Notebook: a nanobody against a DUF7674 family protein

The target is a DUF7674 family protein from Chitinophagaceae, numbered in order along the chain: MLNQYEVPALIADEFPEIREPLAKLSNNGNITKVVEVFARYTEENVHDHNLHIVEKCMKLADRIYVKGNEIVKNAIENVFIFSFSTMRHLCNRVEWRIIQARIPVTLYSTYIKQVNHSED
The binder is a nanobody, also numbered straight along its chain, and the starting design is: QVQLVESGGGSVQAGGSLRLSCAASGTTSRIDGLGWFRQAPGKEREGVAALSIFLGITYYADSVKGRFTVSLDNAKNTVYLQMNSLKPEDTALYYCAAAGFFLKLGLSPERYDYWGQGTQVTVSA

This is the structural model for those sequences.
């Protein structure tokens, strides 16, 4: 299982342009803040229309979610998947449908549960 | 739409200090980064100092480290640039800028979405 100390390097190796902010966080073991940086990076790429990069972000987030320990899984659920609502507002309907088609089923099913639960 | 209004520019002798202010107004759209840029006559616009609101991280050009300090007053939506130990080479038109997305940039002007009109800083020998 991936623990919270292994995640920053995985993200930084895939996305070197956020290595510096991730390095400043890695010594704390603050997985919530690490995943916040990753989610914000994904949002930036949605806004910038970098859909190839967004797909890479979704695949890495899925790998981290599936292989992560409980702390890591909770951070992906509560921060990364939760940010899909923000991502939807950062692009038009056509772009959102393209992004949706690229979200791994495990992440998307969790997102739909979150949306349906918050209707209350 | 964000509007940025700079103030605090002026003339000062070398070794002096100035404090620039930049008031942000308009939409409350997402703003993750605030920065100060400068342009001297005949030169490219360059980044001076920037602040990531999300990360709480500041960035400084090497030429101003230890002399300039960027700070933010959230209550007033105002970013400041405290400039100490000013040199004639600091003479430039200083611009405030804001970015909706900041993680990839620091001091790269092409990533800033909103710009002020600038305030002149002149440092005499």
């Amino acid at each position: 299982m991936l623990n919270q100390y292994e995640v920053p390097a995985l993200i930084a190796d895939e996305f070197p342009e956020i290595r510096e902010p991730l390095a400043k966080l890695s010594n704390n073991g603050n997985i919530t803040k690490v995943v916040e940086v990753f989610a914000r990076y994904t949002e930036e790429n949605v806004h910038d229309h970098n859909l190839h990069i967004v797909e890479k972000c979704m695949k890495l987030a899925d790998r981290i979610y599936v292989k992560g320990n409980e702390i890591v899984k909770n951070a992906i659920e509560n921060v990364f998947i939760f940010s899909f609502s923000t991502m939807r507002h950062l692009c038009n309907r056509v772009e959102w449908r393209i992004i949706q088609a690229r979200i791994p089923v495990t992440l998307y099913s969790t997102y739909i549960k979150q949306v349906n639960h918050s209707e209350d | 739409q964000v509007q940025l209004v700079e103030s605090g520019g002026g003339s000062v002798q070398a070794g002096g200090s100035l404090r620039l202010s930049c008031a942000a107004s308009g939409t409350t759209s997402r703003i993750d980064g605030l920065g100060w840029f400068r342009q001297a006559p005949g030169k490219e616009r360059e980044g001076v100092a920037a602040l990531s609101i999300f990360l709480g991280i500041t960035y400084y050009a090497d030429s101003v480290k230890g002399r300039f300090t960027v700070s933010l007053d959230n209550a007033k939506n105002t970013v400041y640039l405290q400039m100490n130990s000013l040199k004639p080479e600091d003479t430039a038109l200083y611009y405030c800028a804001a970015a909706g997305f900041f993680l990839k940039l620091g001091l790269s002007p092409e990533r800033y979405d909103y710009w002020g009109q600038g305030t002149q800083v002149t440092v005499s020998a």
Nothing here has been measured in a laboratory: the structures are computed, and each effect is called from how a structure prediction model scores the interface.

The first candidate carries three swaps in the third binding loop, CDR3. Phe101Leu/Phe102Ile/Lys104Arg is predicted to weaken binding, so the starting design remains the template. There, Phe101 rests against the target's Glu44 and His47, Phe102 only grazes Glu44, and Lys104 forms a salt bridge with Asp48 and a hydrogen bond with Asn45. The model cannot place the variant reliably. Losing two aromatic rings may be the cost, though the three swaps cannot be separated.

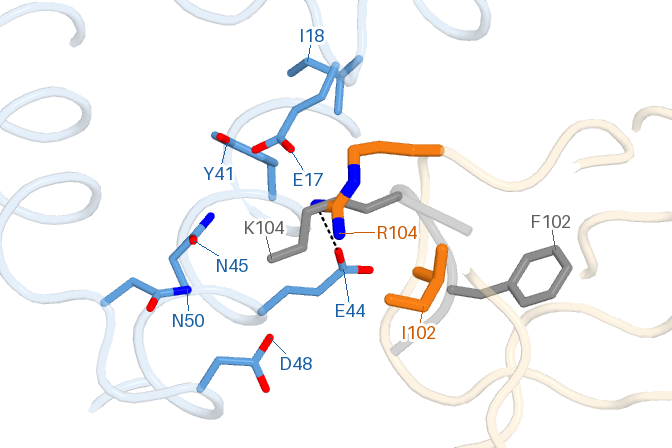
Phe102Ile and Lys104Arg in CDR3, old side chains gray and new ones orange, near the target's Tyr41, Glu44, Asn45 and Asp48 in blue. Dashes in these pictures mark polar contacts in a single prediction; the text counts only contacts that most of the models share.

The next candidate also changes CDR3. Owing to Phe102Leu/Leu103Tyr/Arg111Asn, the complex is expected to weaken, and the template stays. Leu103 lies against the target's Val37, Arg40, Tyr41 and Glu44, and its backbone hydrogen-bonds to Glu44. Arg111 forms a salt bridge with Asp48. The variant's own contacts are too uncertain to read. Asn111 has no charge to offer Asp48, which is one plausible reason among the three swaps.

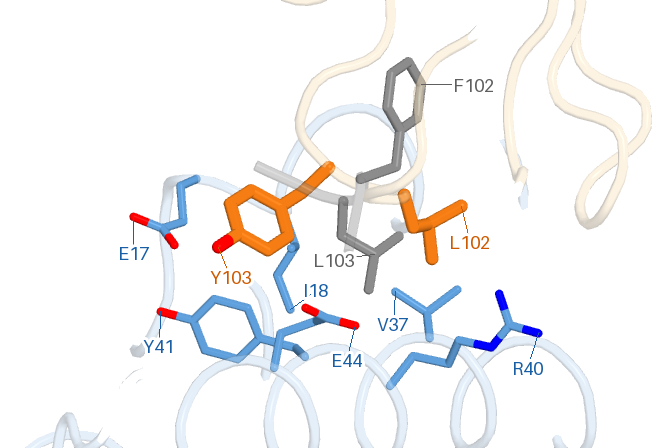
Phe102Leu and Leu103Tyr beside the target's Val37, Arg40, Tyr41 and Glu44.

Now a single CDR3 swap. So, the Leu105Ser variant versus the template: the variant is predicted to bind tighter, and it becomes the new template. Neither Leu105 nor Ser105 touches the target steadily, so any effect is indirect. Elsewhere, the binder's Leu55 gains the target's Glu36 and Arg40, and the backbone of Lys104 gains a hydrogen bond to Glu44. Against that, Arg30 loses its salt bridge with Glu43, and Phe54 leaves Glu36. Small, polar serine may simply suit a spot with no target surface to cover.

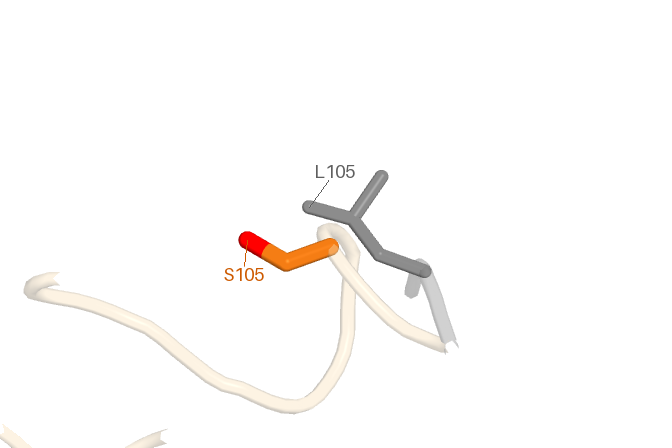
Leu105Ser in CDR3, with no target residue close enough to be drawn.

Change: Leu34Met, in CDR1. Effect on the binder's predicted hold on the target: looser, so the Ser105 design remains the template. Position 34 makes no steady target contact before or after. Ile57 gains the target's Lys24 and Arg111 gains a salt bridge with Glu44, while Leu55 loses Arg40 and Leu103 loses Glu44. These mixed shifts do not settle why the prediction falls.

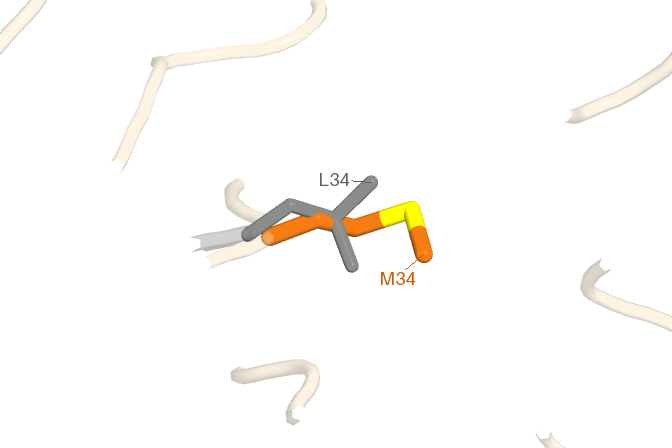
Leu34Met in CDR1, with no target residue close enough to be drawn.

The following candidate enlarges side chains in CDR2 and CDR3. Ile57Phe/Tyr59Trp/Phe101Trp weakens binding by a large margin in the prediction, and the template is unchanged. Ile57 touches the target's Pro21, Tyr59 touches Glu20 and Pro21, and Phe101 covers Glu44, His47 and Leu90. No dependable placement emerges for the new side chains. The added bulk may be more than these sites can take, but which swap hurts most is unknown.

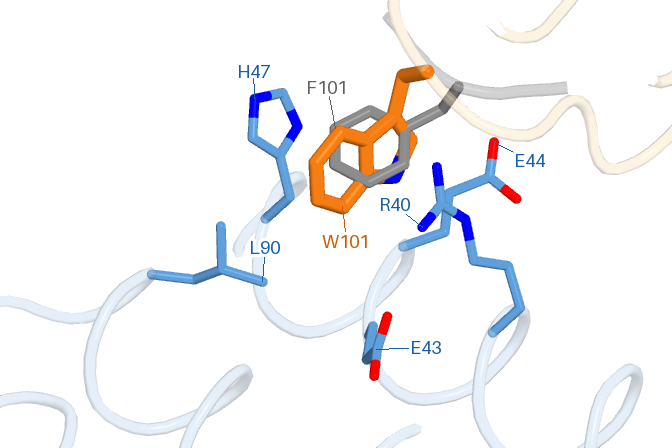
Phe101Trp facing the target's Arg40, Glu44, His47 and Leu90.

Another triple spans CDR1 and CDR3. Owing to Asp32Thr/Phe101Val/Arg111Ile, the complex weakens greatly, the model predicts, and the template holds. Asp32 forms a salt bridge with the target's Arg40, although it also sits near the like-charged Glu44. Arg111 pairs with Asp48. The variant has no trustworthy pose, but neither threonine nor isoleucine can replace those charge pairs, a likely part of the loss.

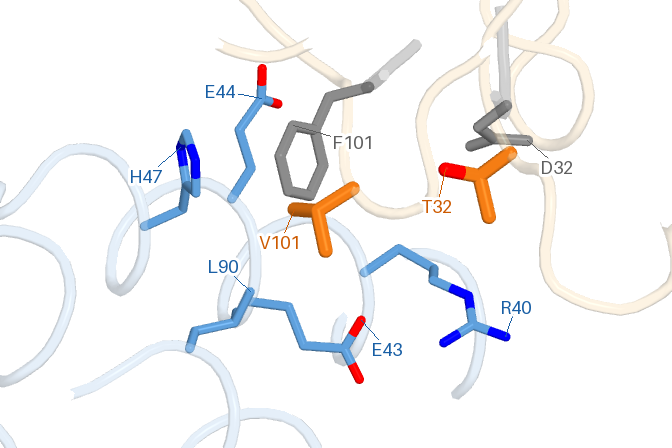
Asp32Thr and Phe101Val near the target's Arg40, Glu44, His47 and Leu90.

Position 102 is next, changed alone. So, the Phe102Leu variant versus the template: the variant is predicted to bind weaker, and the template stays. The binder settles in a shifted pose. The backbone hydrogen bond from residue 102 to the target's Glu44 disappears, and Leu102 merely brushes Ile18, Val37 and Tyr41. Leu55 also loses Glu36 and Arg40. Leucine is greasy but not aromatic, so the ring itself may matter here.

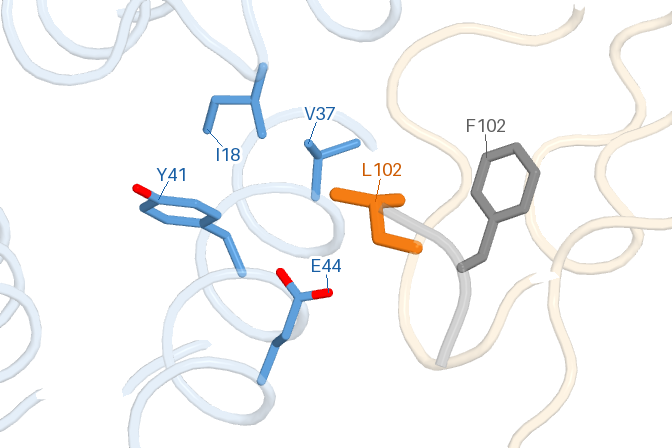
Phe102Leu near the target's Ile18, Val37, Tyr41 and Glu44.

Change: Asp32Asn/Phe54Pro/Leu103Tyr, one swap in each binding loop. Effect on the binder's predicted hold on the target: much looser, with no change of template. Asp32 pairs with the target's Arg40, Phe54 lies on that same arginine, and Leu103 reaches Ile18, Val37, Arg40, Tyr41 and Glu44. The new contacts cannot be read with confidence. Asparagine lacks the charge for the Arg40 salt bridge, a probable contribution, but not one isolated from the other two swaps.

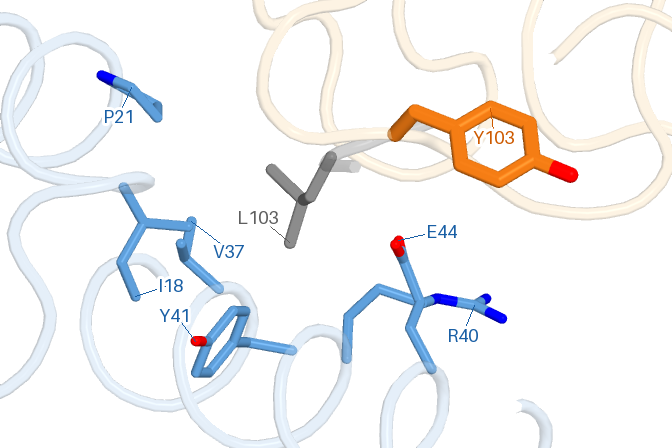
Leu103Tyr, laid onto the earlier design's pose, beside the target's Ile18, Val37, Arg40 and Tyr41.

Asparagine returns at position 32 in different company. Asp32Asn/Phe54Tyr/Gly100Thr is predicted to weaken binding severely, and the template stands. Phe54 lies on the target's Arg40, while Gly100 has no steady contact to lose. The variant's arrangement is again unclear. Losing the negative charge opposite Arg40 is the simplest suspect, and the milder Phe54Tyr change cannot be judged separately.

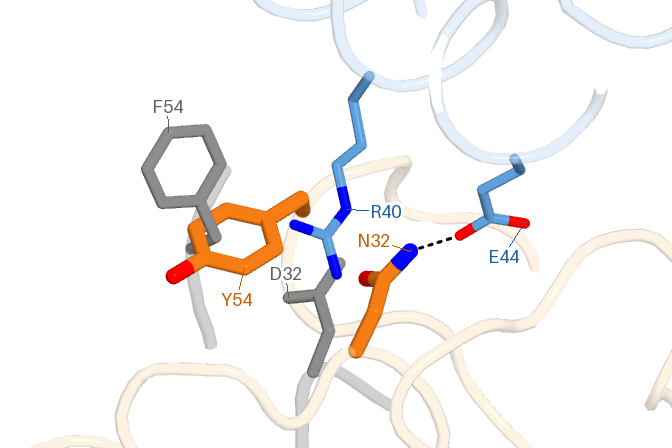
Asp32Asn and Phe54Tyr near the target's Arg40 and Glu44.

Two phenylalanines become tyrosines in the next candidate. Owing to Leu55Met/Phe101Tyr/Phe102Tyr, the complex is expected to weaken by a wide margin, so the template remains. Leu55 covers the target's Glu36, Val37 and Arg40 and hydrogen-bonds to Lys33 through its backbone. Phe101 covers Glu44, His47 and Leu90. The model offers no reliable view of the replacements. Tyrosine keeps the ring but adds a polar hydroxyl, which may be unwelcome at one or both positions.

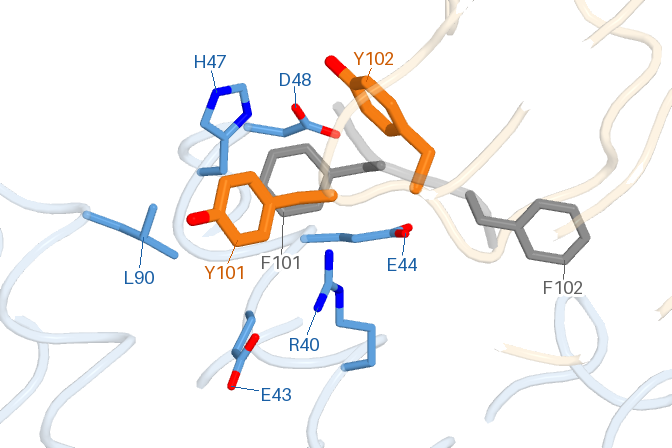
Phe101Tyr and Phe102Tyr near the target's Arg40, Glu44, His47 and Leu90.

Methionine 34 now comes with two CDR3 swaps. So, the Leu34Met/Gly100Arg/Gly106Pro variant versus the template: the variant is predicted to bind much tighter, and it is carried forward as the template. Arg100 only grazes the target's Leu90; positions 34 and 106 touch nothing steadily. Arg111 gains a salt bridge with Glu44, while Leu55 loses Arg40 and Phe102 loses its backbone hydrogen bond to Glu44. Leu34Met alone gains that same salt bridge yet scores worse, so the contacts do not explain this large gain.

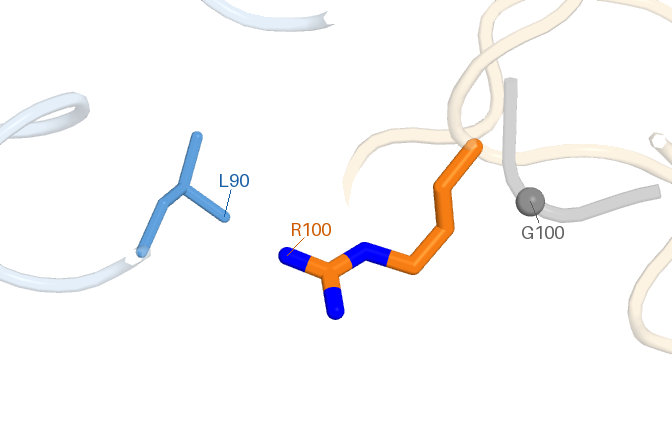
Gly100Arg in CDR3 near the target's Leu90.

Change: Phe102Tyr, alone. Effect on the binder's predicted hold on the target: far looser, and the template stays. Both side chains barely reach the target's Glu44, and Leu103 even gains Tyr41. So the contacts do not account for the size of the drop. The extra hydroxyl is the only chemical difference, and it may be poorly tolerated in this part of the loop.

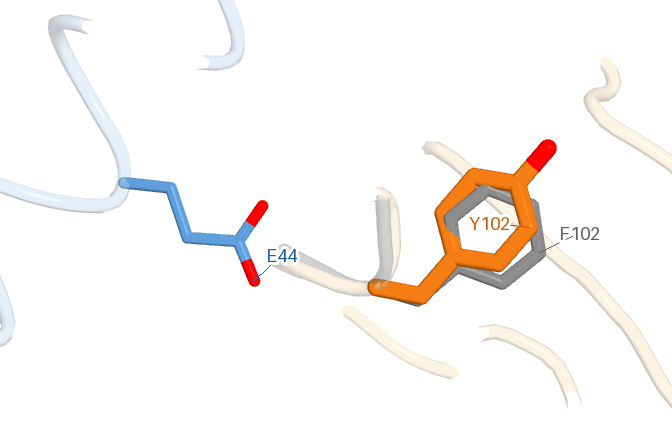
Phe102Tyr near the target's Glu44.

A triple touching all three loops follows. Arg30Glu/Leu55Val/Leu103Tyr is predicted to weaken binding, leaving the template in place. Arg30 sits near the like-charged Arg40 of the target, and Glu30 makes no steady contact. Val55 keeps Val37 and adds Leu25 and Lys33. Tyr103 covers Pro21, Val37 and Arg40, but the backbone hydrogen bonds from residues 103 and 104 to Glu44 both vanish. That double loss is a reasonable explanation, though not a proven one.

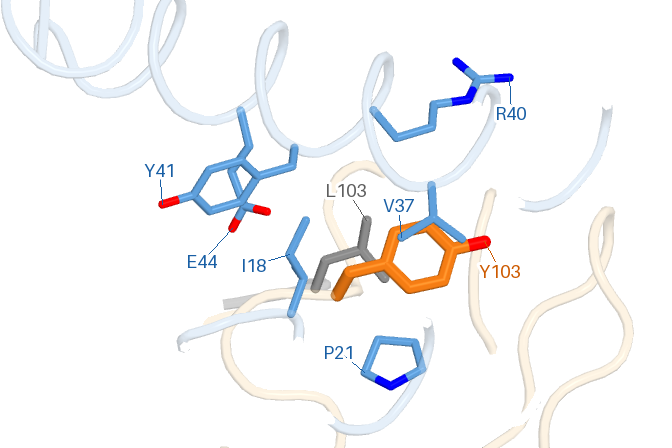
Leu103Tyr near the target's Pro21, Val37, Arg40 and Glu44.

Leucine comes back at position 101, again in company. Owing to Arg30His/Phe101Leu/Arg111Tyr, the complex weakens greatly in the prediction, and the template is kept. Phe101 covers the target's Glu43, Glu44, His47 and Leu90, and Arg111 forms salt bridges with Glu44 and Asp48. The new pose is not dependable. Tyr111 carries no positive charge for those two acids, a likely but unisolated cost.

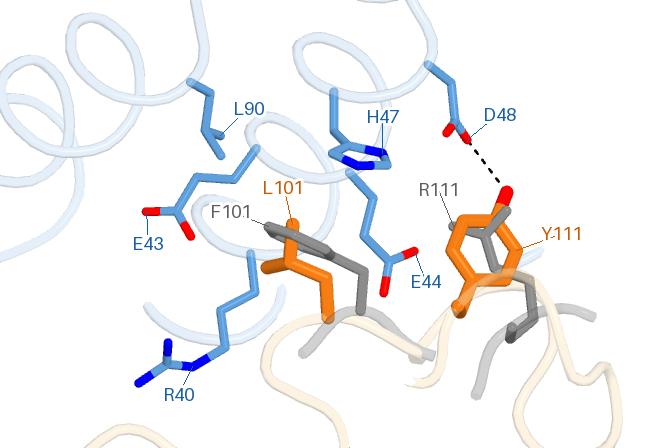
Phe101Leu and Arg111Tyr near the target's Glu44, His47, Asp48 and Leu90.

Arginine takes the place of Phe101 in the next candidate. So, the Arg30Leu/Phe101Arg/Lys104Arg variant versus the template: the variant is predicted to bind far weaker, and the template does not move. Lys104 holds the target's Asp48 by a salt bridge and Asn45 by a hydrogen bond. The replacements have no clear placement. Even with Glu43 and Glu44 close to position 101, a charged chain may be a poor stand-in for an aromatic ring that also covers Leu90.

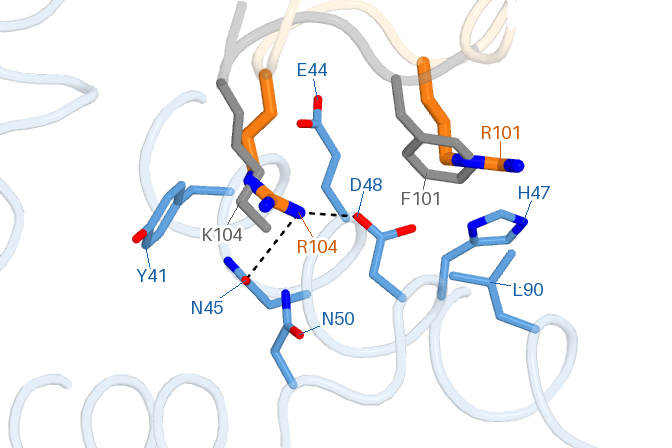
Phe101Arg and Lys104Arg near the target's Glu44, Asn45, Asp48 and Leu90.

Change: Asp32Ser/Leu55Val/Lys104Arg. Effect on the binder's predicted hold on the target: looser, so the template stays. Ser32 loses the salt bridge with the target's Arg40. Val55 still touches Val37 and adds Glu36. Arg104 keeps the salt bridge with Asp48 and gains one with Glu17, but drops the hydrogen bond with Asn45. The lost Asp32 charge pair is the clearest deficit, although Arg104 may contribute.

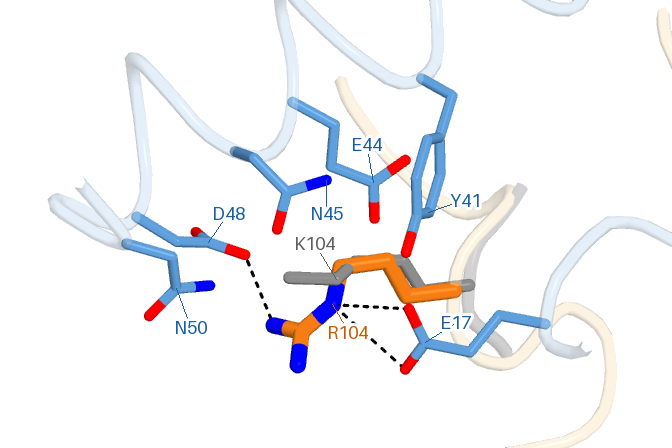
Lys104Arg near the target's Glu17, Glu44, Asn45 and Asp48.

The next candidate trims CDR2 and revisits position 100. Ile57Leu/Tyr59Thr/Arg100Asn is predicted to improve binding, and it becomes the template. Leu57 keeps the target's Pro21 but gives up Lys24 and Leu25, and Thr59 no longer touches Glu20. In CDR3, the backbone of Asn100 hydrogen-bonds to Arg40, Phe101 also reaches Arg40, and Leu103 adds Ile18 and Pro21. The CDR3 gains may outweigh the CDR2 losses, but no single swap earns the credit.

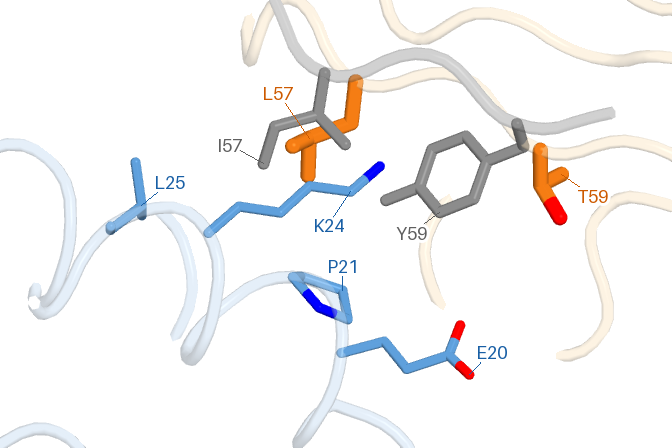
Ile57Leu and Tyr59Thr in CDR2 near the target's Glu20, Pro21, Lys24 and Leu25.

Finally, position 101 changes by itself. Owing to Phe101Leu, the complex weakens greatly, the model predicts, and the template stands. Leu101 keeps the target's Glu44 and His47 but loses Arg40, Glu43 and Leu90. The backbone hydrogen bonds from Thr58 to Lys24 and from Asn100 to Arg40 go too. Leucine is smaller and has no aromatic ring, so it probably cannot cover the same patch.

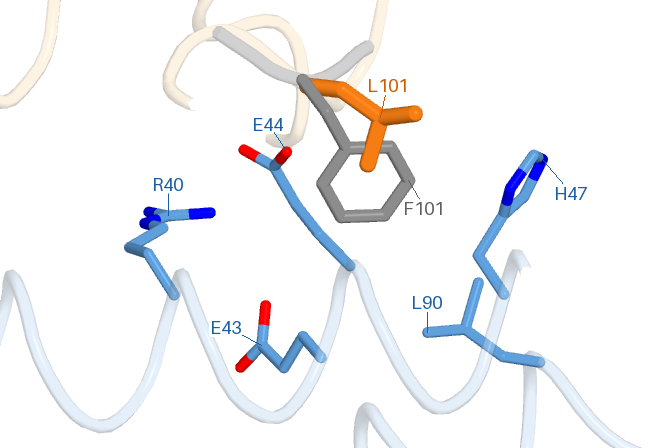
Phe101Leu near the target's Arg40, Glu43, Glu44, His47 and Leu90.

The best design overall is therefore the template with Leu34Met, Ile57Leu, Tyr59Thr, Gly100Asn, Leu105Ser and Gly106Pro relative to the start. It is predicted to bind far tighter than the starting design, and its sequence is: QVQLVESGGGSVQAGGSLRLSCAASGTTSRIDGMGWFRQAPGKEREGVAALSIFLGLTTYADSVKGRFTVSLDNAKNTVYLQMNSLKPEDTALYYCAAANFFLKSPLSPERYDYWGQGTQVTVSA

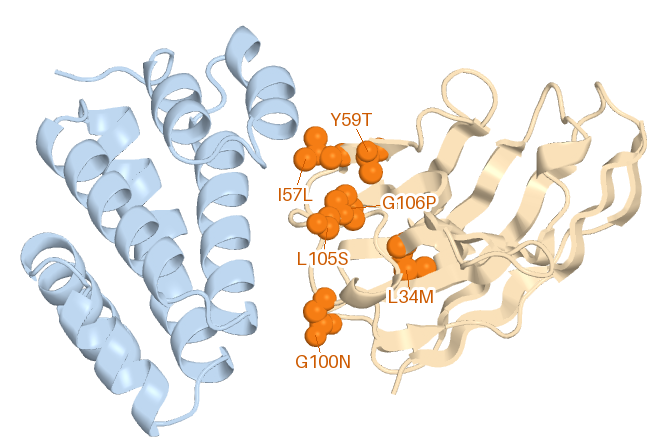
The whole final complex, target pale blue and binder pale orange, with the side chains that differ from the start as orange spheres.

What this target wants, as far as the predictions go, is a CDR3 that combines aromatic, greasy and positively charged side chains. Position 101 favors phenylalanine, spread over the target's Arg40, Glu43, Glu44, His47 and Leu90. Leucine alone costs a great deal there, and tryptophan, valine, tyrosine and arginine all appear in losing combinations. Position 102 also favors phenylalanine: leucine and tyrosine each lose when tested alone, even though the side chain reaches little of the target.

The acidic patch around Glu44 and Asp48 favors positive charge at 104 and 111. Lysine looks preferable to arginine at 104, but arginine is never tried there alone. At 111, every uncharged replacement comes in a losing group. Leucine at 103 suits the surface around Pro21, Val37 and Tyr41, and tyrosine there loses each time, always with other swaps.

Opposite the target's Arg40, aspartate at 32 is favored: its uncharged replacements all lose, though never in isolation. Phe54 and Leu55 are also best left alone on present evidence. In CDR2, leucine at 57 and threonine at 59 belong to a winning set, whereas larger aromatics there belong to a losing one.

Positions off the interface still matter. Serine at 105 helps on its own. Methionine at 34 loses alone but sits within a winning trio, so its value seems to depend on its surroundings. The predictions favor keeping the aromatic pair and the charge partners, and testing combined swaps singly before trusting any one of them.